User: The target is a DUF3293 domain-containing protein from Nitrosomonadales.

Target sequence: MITSPLLESYESADYHVDASPSFILKIGIHSPELESIYKTSHKHTAAFITAFNPCSQELSNQENKDRNHKLENLIESLHVDYIHGEGKCGHEDWDGEESFLIFGISEKKASEIGKEFKQNAIVWCDKDAIPQLLLLK

Starting nanobody, numbered sequentially: EVQLVESGGGQVETGGSLRLSCQASGSTSSIYVMAWFRQRPGKEREFVATIKIRDDEITYGSSVKGRFTISRDNAKSTVYLQMNSLKPEDTAVYYCYAQRLNVKSWGQGTQVTVSS

The two are predicted to dock like this:
Amino acid sequence: MITSPLLESYESADYHVDASPSFILKIGIHSPELESIYKTSHKHTAAFITAFNPCSQELSNQENKDRNHKLENLIESLHVDYIHGEGKCGHEDWDGEESFLIFGISEKKASEIGKEFKQNAIVWCDKDAIPQLLLLK
Amino acid sequence: EVQLVESGGGQVETGGSLRLSCQASGSTSSIYVMAWFRQRPGKEREFVATIKIRDDEITYGSSVKGRFTISRDNAKSTVYLQMNSLKPEDTAVYYCYAQRLNVKSWGQGTQVTVSS
Repeated sequence: MITSPLLESYESADYHVDASPSFILKIGIHSPELESIYKTSHKHTAAFITAFNPCSQELSNQENKDRNHKLENLIESLHVDYIHGEGKCGHEDWDGEESFLIFGISEKKASEIGKEFKQNAIVWCDKDAIPQLLLLK
Repeated sequence: EVQLVESGGGQVETGGSLRLSCQASGSTSSIYVMAWFRQRPGKEREFVATIKIRDDEITYGSSVKGRFTISRDNAKSTVYLQMNSLKPEDTAVYYCYAQRLNVKSWGQGTQVTVSS
């Protein structure tokens, strides 16, 4: 299901987090910014998830925004903290995928959410603050 | 199924040097990052250094930057940590760490003791 070029795209992508100040998560790169948030918020897990482009099938901008509204509502029903973000390929000409960095969520729950929104993968971070790609299929 | 074995720990005087090794075995071709963490007495495990296997992109923890160097030998599936200008605060158990898809692996650790 997931091709090697698609996997490489996920591993090389920039996962922007709209914190103050903003920062970028990279697969396999330690994030001192995330580590700092863990310490101040007393959290030790985070998941970066989008509802854009289910199964990597491009949808219209409005369809993707509608899907992300549903995702945001789900996150809010869990009563967890989250920050808006955007996943971007390394090319400047690729439109980003509006996303959420969700704190204090279990790996299992994060995986369930990604599967519900038909994502091929999510970015998982536990207390080591080295983002990890989790394949959902 | 990646097994990580650290070696090279020991006792050294302040200002001295040590080189740690971590040999990976098992399904090593799918490893995309290797790293070192340490746990100082009475403290939580903390980040020391990472290296991305695909492009050798390296990151260091602020307390070791400029003194420690991470490197690898792809032919031997081995990652090294060269530790120079050691301080008593560097006394810790040093752990090797690897990520592959959906799986993380930790070594058992090697003790480094820096005497005054």

Every structure and outcome here is a computed prediction, not a laboratory measurement.

How would the binder substitutions V33T+Q99Y change the interaction?

Expert: They are predicted to weaken it. In CDR1, T33 adds a hydrogen bond to target G28's backbone. In CDR3, Y99 trades a backbone bond with target I130 for one with L133. Binder K52 loses its bond to target I27, and binder Y97 its packing against D128, which may outweigh the gains. The start remains the working design.

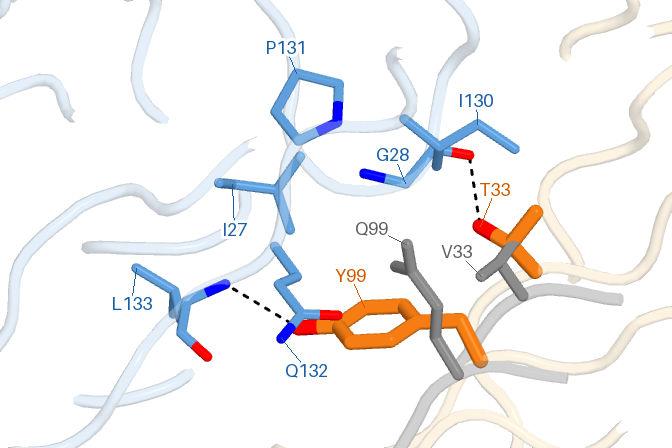
V33T+Q99Y near target G28, I130 and L133, with old side chains gray, new ones orange and target residues blue. Throughout, dashed lines are the polar contacts of just the one model drawn; the text follows the consensus of the predictions, so the two can differ.

User: Following L101V+V103E in CDR3, how does the binder compare?

Expert: It is predicted to bind better and becomes the working design. V101 keeps leucine's contacts with target L7 and L135 but releases L133. E103 gains a backbone hydrogen bond to target Q132, and binder N102 pairs backbones with L133. The loop may fit this target strand better, though neither substitution is isolated.

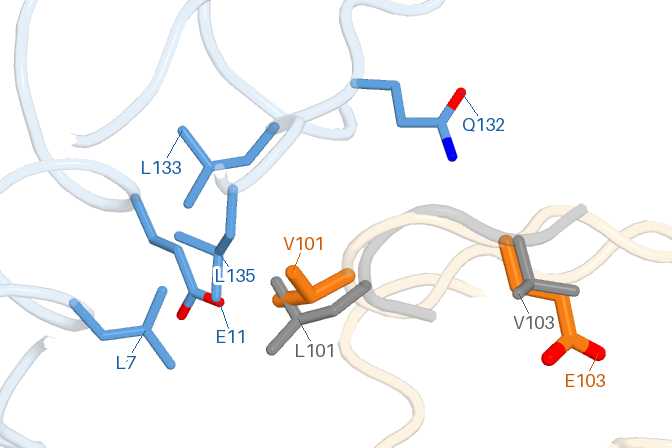
L101V+V103E beside target L7, Q132, L133 and L135.

User: Say whether Y97A+Q99R in CDR3 raises binding.

Expert: It doesn't; predicted binding falls sharply, with no reliable placement of the binder. Y97 hydrogen-bonded to target D128 and rested against I130, while Q99 bonded to I130's backbone. Alanine cannot replace that ring, and arginine may be too long.

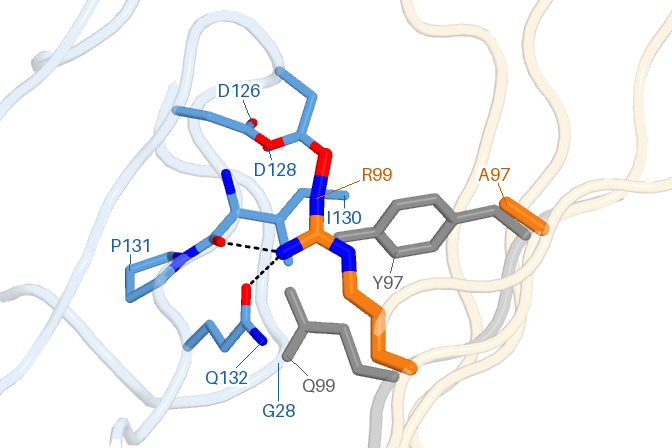
Y97A+Q99R near target D128, I130 and Q132.

User: Is K52S+K104Q likely to make it stickier?

Expert: No, likely far less sticky, and its position becomes uncertain. K52 in CDR2 bonded to target I27's backbone, which serine probably cannot reach. K104 in CDR3 formed salt bridges with target D126 and D128, impossible for neutral glutamine.

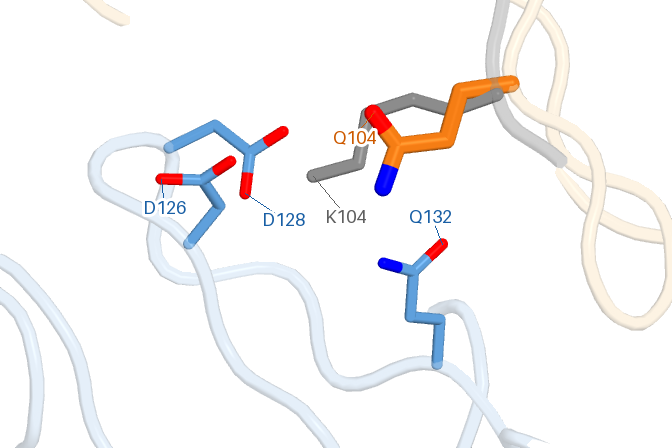
K104Q beside target D126, D128 and Q132.

User: Give me a call on V33L+T50P: keep, cut or indifferent?

Expert: Cut; modelled binding is much worse, without a trustworthy pose. V33 lay against target G28, where leucine may not fit. T50 in CDR2 only grazed the target, but proline could distort the binder's own strand.

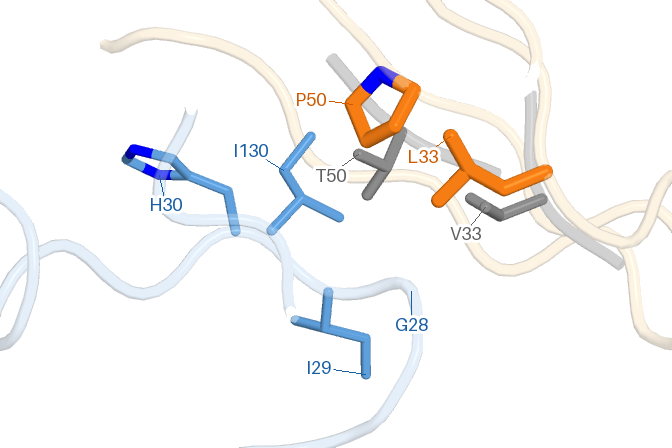
V33L+T50P near target G28, H30 and I130.

User: What would Y32I+V101A do to the interaction?

Expert: It is predicted to strengthen it greatly, making this the working design. In CDR1, I32 gives up tyrosine's contacts with target G28 and L133, keeps I27 and adds E11. A101 leaves target L7 but retains L135. Binder R100 gains a backbone bond to target Q132, and K104 packs against Q132. Smaller side chains may let CDR3 settle closer.

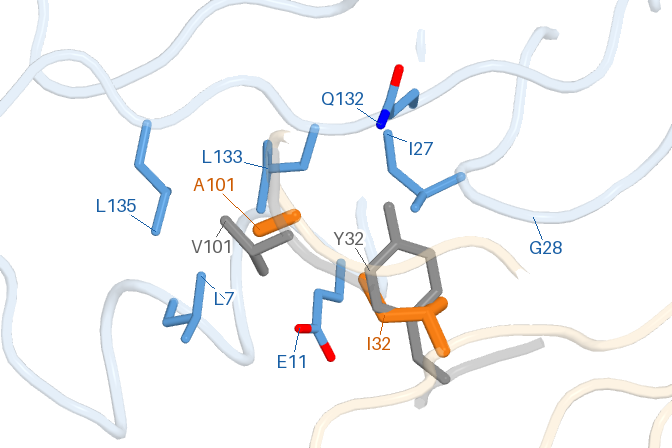
Y32I+V101A among target L7, E11, I27 and L135.

User: How does the binder compare after T50I+A101P?

Expert: It is expected to bind far worse. I50 now rests on target I130 and P101 still meets L135, while binder K52 loses contact with G28. These contacts explain little, though proline may constrain CDR3 awkwardly.

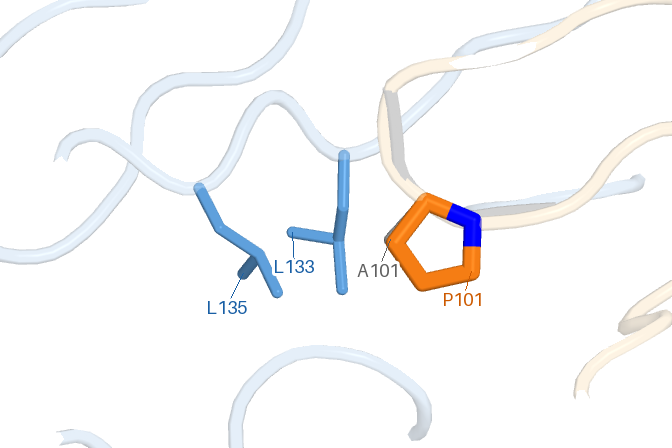
A101P beside target L133 and L135.

User: Does R54H+T59W in CDR2 raise binding?

Expert: No, the prediction is much lower. R54 formed salt bridges with target E8 and E11, whereas the shorter, mostly neutral histidine only brushes E11. W59 adds packing against target K26 and I29, apparently too little to compensate.

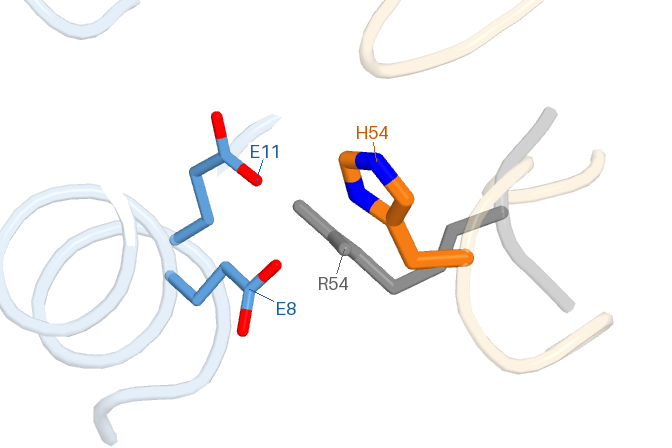
R54H beside target E8 and E11.

User: Should I32V+R100A make it stickier?

Expert: No, likely unchanged, so the working design stays. V32 meets target E11 and I27 more lightly. In CDR3, A100 preserves the bond to target Q132 because it uses the backbone, suggesting that arginine's side chain is dispensable.

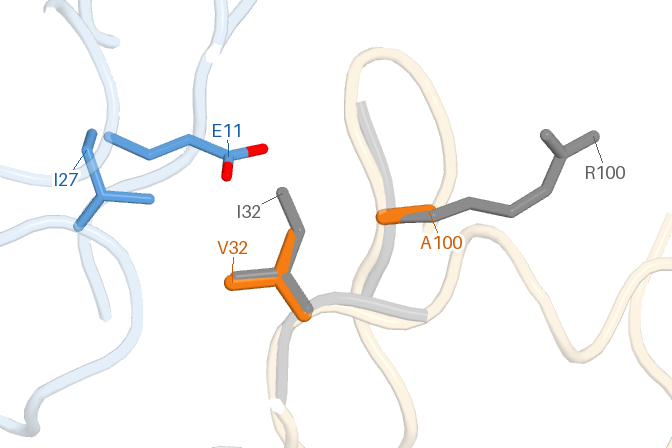
I32V+R100A with target E11 and I27.

User: Keep, cut or indifferent on Y97F+K104D?

Expert: Cut; predicted binding drops steeply, and no dependable pose emerges. F97 lacks the hydroxyl that bonded to target D128. D104 replaces lysine's attraction to target D126 and D128 with probable repulsion. Either could be responsible.

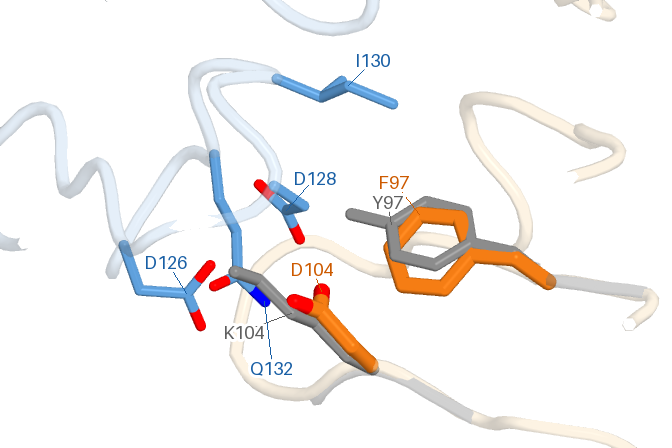
Y97F+K104D laid onto the working design's pose, near target D126, D128 and I130.

User: How would K52V+N102W affect the interaction?

Expert: It should weaken it greatly, leaving the computed arrangement uncertain. Valine cannot make K52's side-chain bond to target I27. N102 lay along target L134 and L135 and bonded to L135's backbone, a site tryptophan may overcrowd.

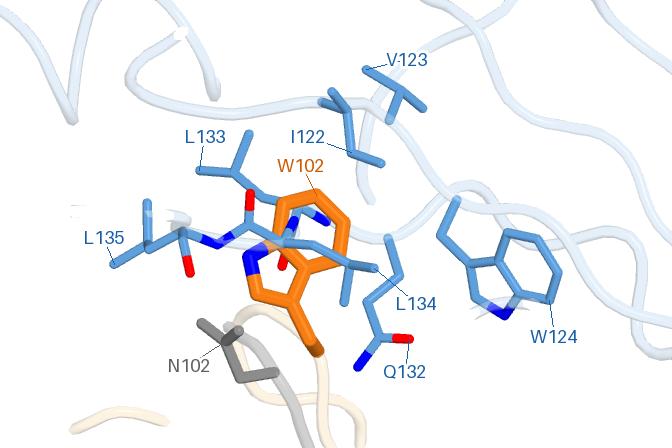
N102W laid onto the working design's pose, near target L133, L134 and L135.

User: Following I32L+E57Y, where does the binder stand?

Expert: Below the working design in predicted binding. L32 loosens the packing against target E11 and I27. Y57 in CDR2 makes fuller contact with target I29, but binder R54 loses its salt bridge to E8, a plausible cost.

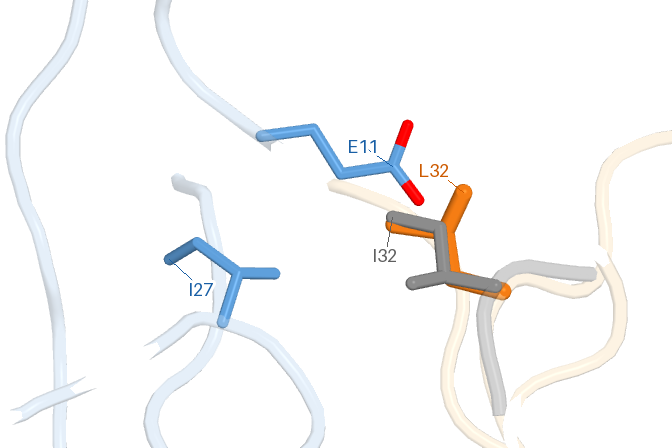
I32L beside target E11 and I27.

User: Say whether I32H+A101L improves binding.

Expert: It doesn't; modelled binding is far lower. H32 hydrogen-bonds to target E11 but leaves hydrophobic I27. L101 regains target L7 and L133, yet that bulk may hinder the loop's fit.

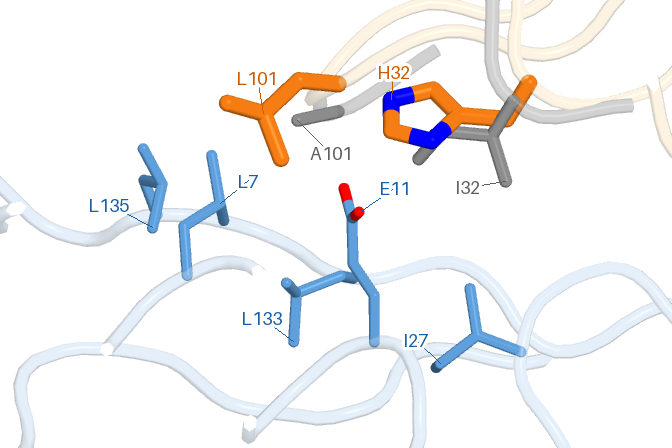
I32H+A101L among target E11, I27, L133 and L135.

User: Is Y97L+N102G likely to be stickier?

Expert: No, likely much less sticky. L97 loses the bond to target D128 and scarcely reaches I130. G102 keeps backbone pairing with target L133 but loses L134 and L135. Binder R100 and E103 both release Q132, suggesting that CDR3 loosens more widely.

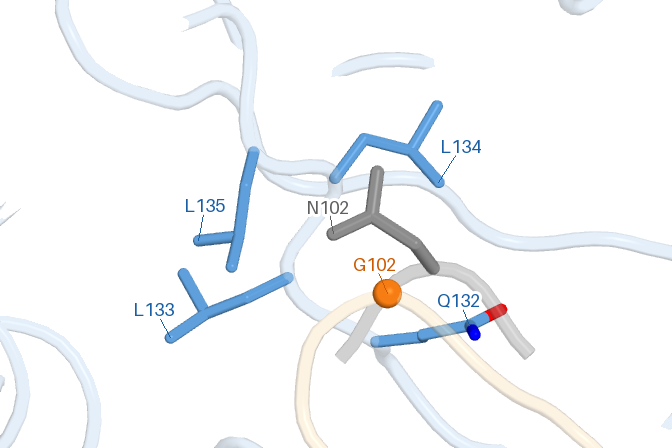
N102G beside target Q132, L133, L134 and L135.

User: What is the call on T59S+Y97W?

Expert: Cut; predicted binding worsens. S59 merely skims target I29 and H30. W97 still meets target I130, as binder framework residue F47 now does, but loses both packing and hydrogen bonding with D128. Aromatic bulk alone seems insufficient.

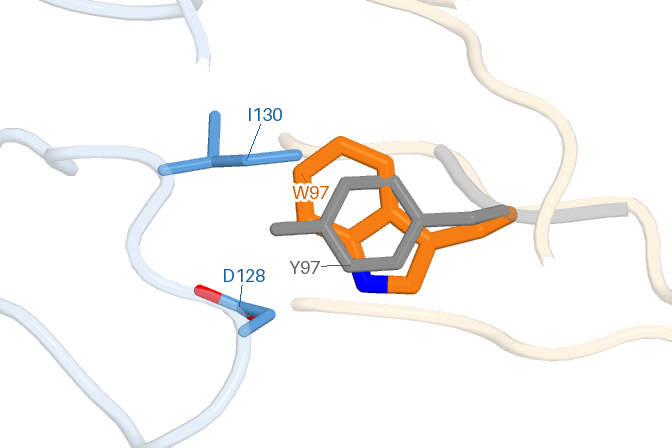
Y97W beside target D128 and I130.

User: How would K52M+T59I change things?

Expert: The modelled interaction is much weaker. M52 preserves packing against target G28 and I29 but lacks the amine that bonded to I27's backbone. I59 gains contact with target I29, while binder Y97 packs less against D128. Lysine's polar tip may be what matters.

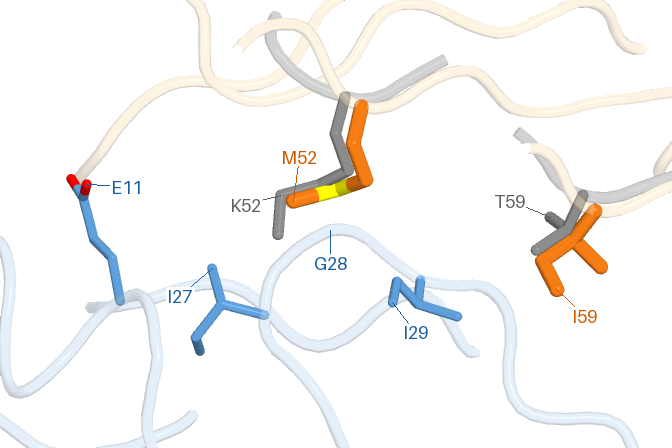
K52M+T59I near target I27, G28 and I29.

User: How does the binder fare following A35V+N102V?

Expert: It is predicted to bind far worse, with no convincing pose. A35 in CDR1 sat at the edge of target I130, where valine may crowd. V102 lacks the amide that bonded to target L135's backbone.

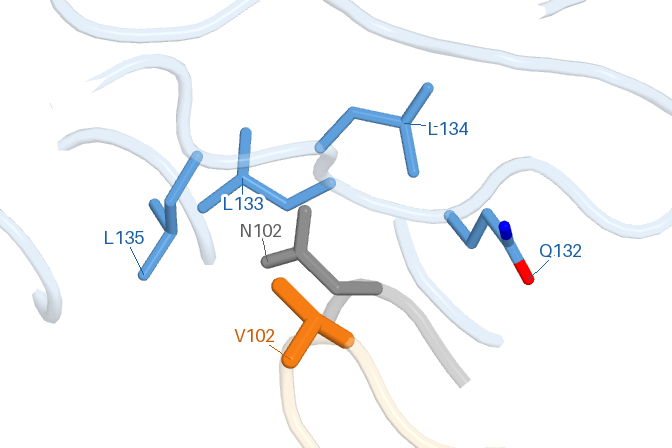
N102V beside target L133, L134 and L135.

User: Does V33A+K52L increase binding?

Expert: No, it lowers predicted binding. A33 still meets target G28, and L52 covers G28 and I29, but the bond to I27 disappears. Binder R54 also loses its salt bridges with target E8 and E11, perhaps because CDR2 shifts.

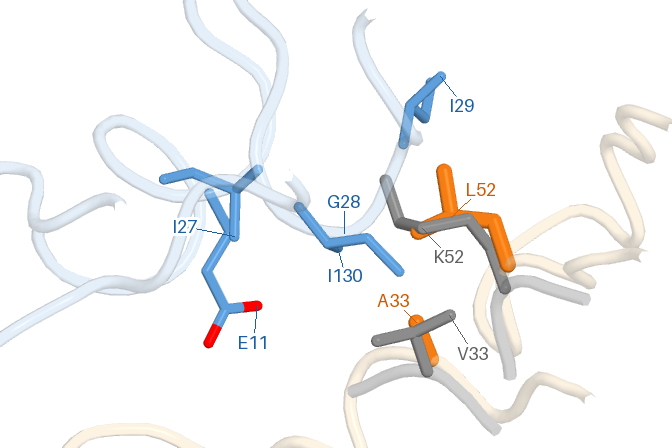
V33A+K52L near target E11, I27, G28 and I29.

User: Which design is best overall, and what does this target want?

Expert: The best carries Y32I+L101A+V103E. It is predicted to bind far better than the start, with a confidently modelled interface.

Final sequence: EVQLVESGGGQVETGGSLRLSCQASGSTSSIIVMAWFRQRPGKEREFVATIKIRDDEITYGSSVKGRFTISRDNAKSTVYLQMNSLKPEDTAVYYCYAQRANEKSWGQGTQVTVSS

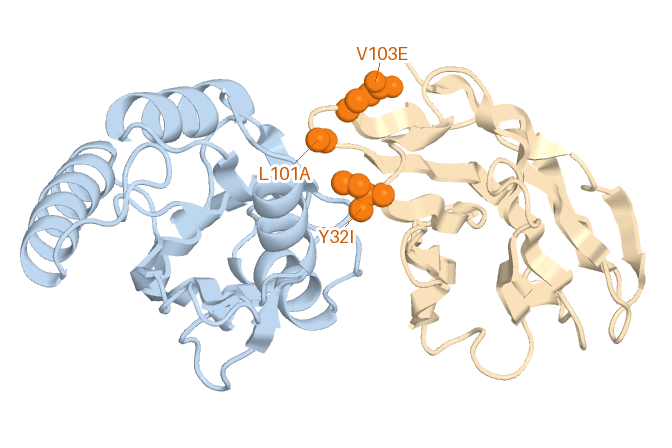
The final complex, with the target pale blue, the binder pale orange and side chains that differ from the start as orange spheres.

Substitutions came in pairs, so individual preferences are inferred. The predictions favor a CDR3 that lies along the target strand from Q132 to L135, with backbone bonds from binder positions 100, 102 and 103, a small alanine at 101 and asparagine's amide at 102. They also favor a compact, branched hydrophobic residue at binder position 32, facing target I27.

Around these, the favored polar anchors are binder R54 against target E8 and E11, K104 against D126 and D128, Y97's hydroxyl toward D128, and K52 and Q99 toward the backbones of I27 and I130. Binder V33, F37 and F47 supply supporting packing.

The predictions argue against removing those charges or hydrogen-bonding groups, adding bulk at binder positions 33, 101 or 102, and placing proline at 50 or 101. Extra packing from binder positions 57 or 59 never makes up for a lost anchor in these trials.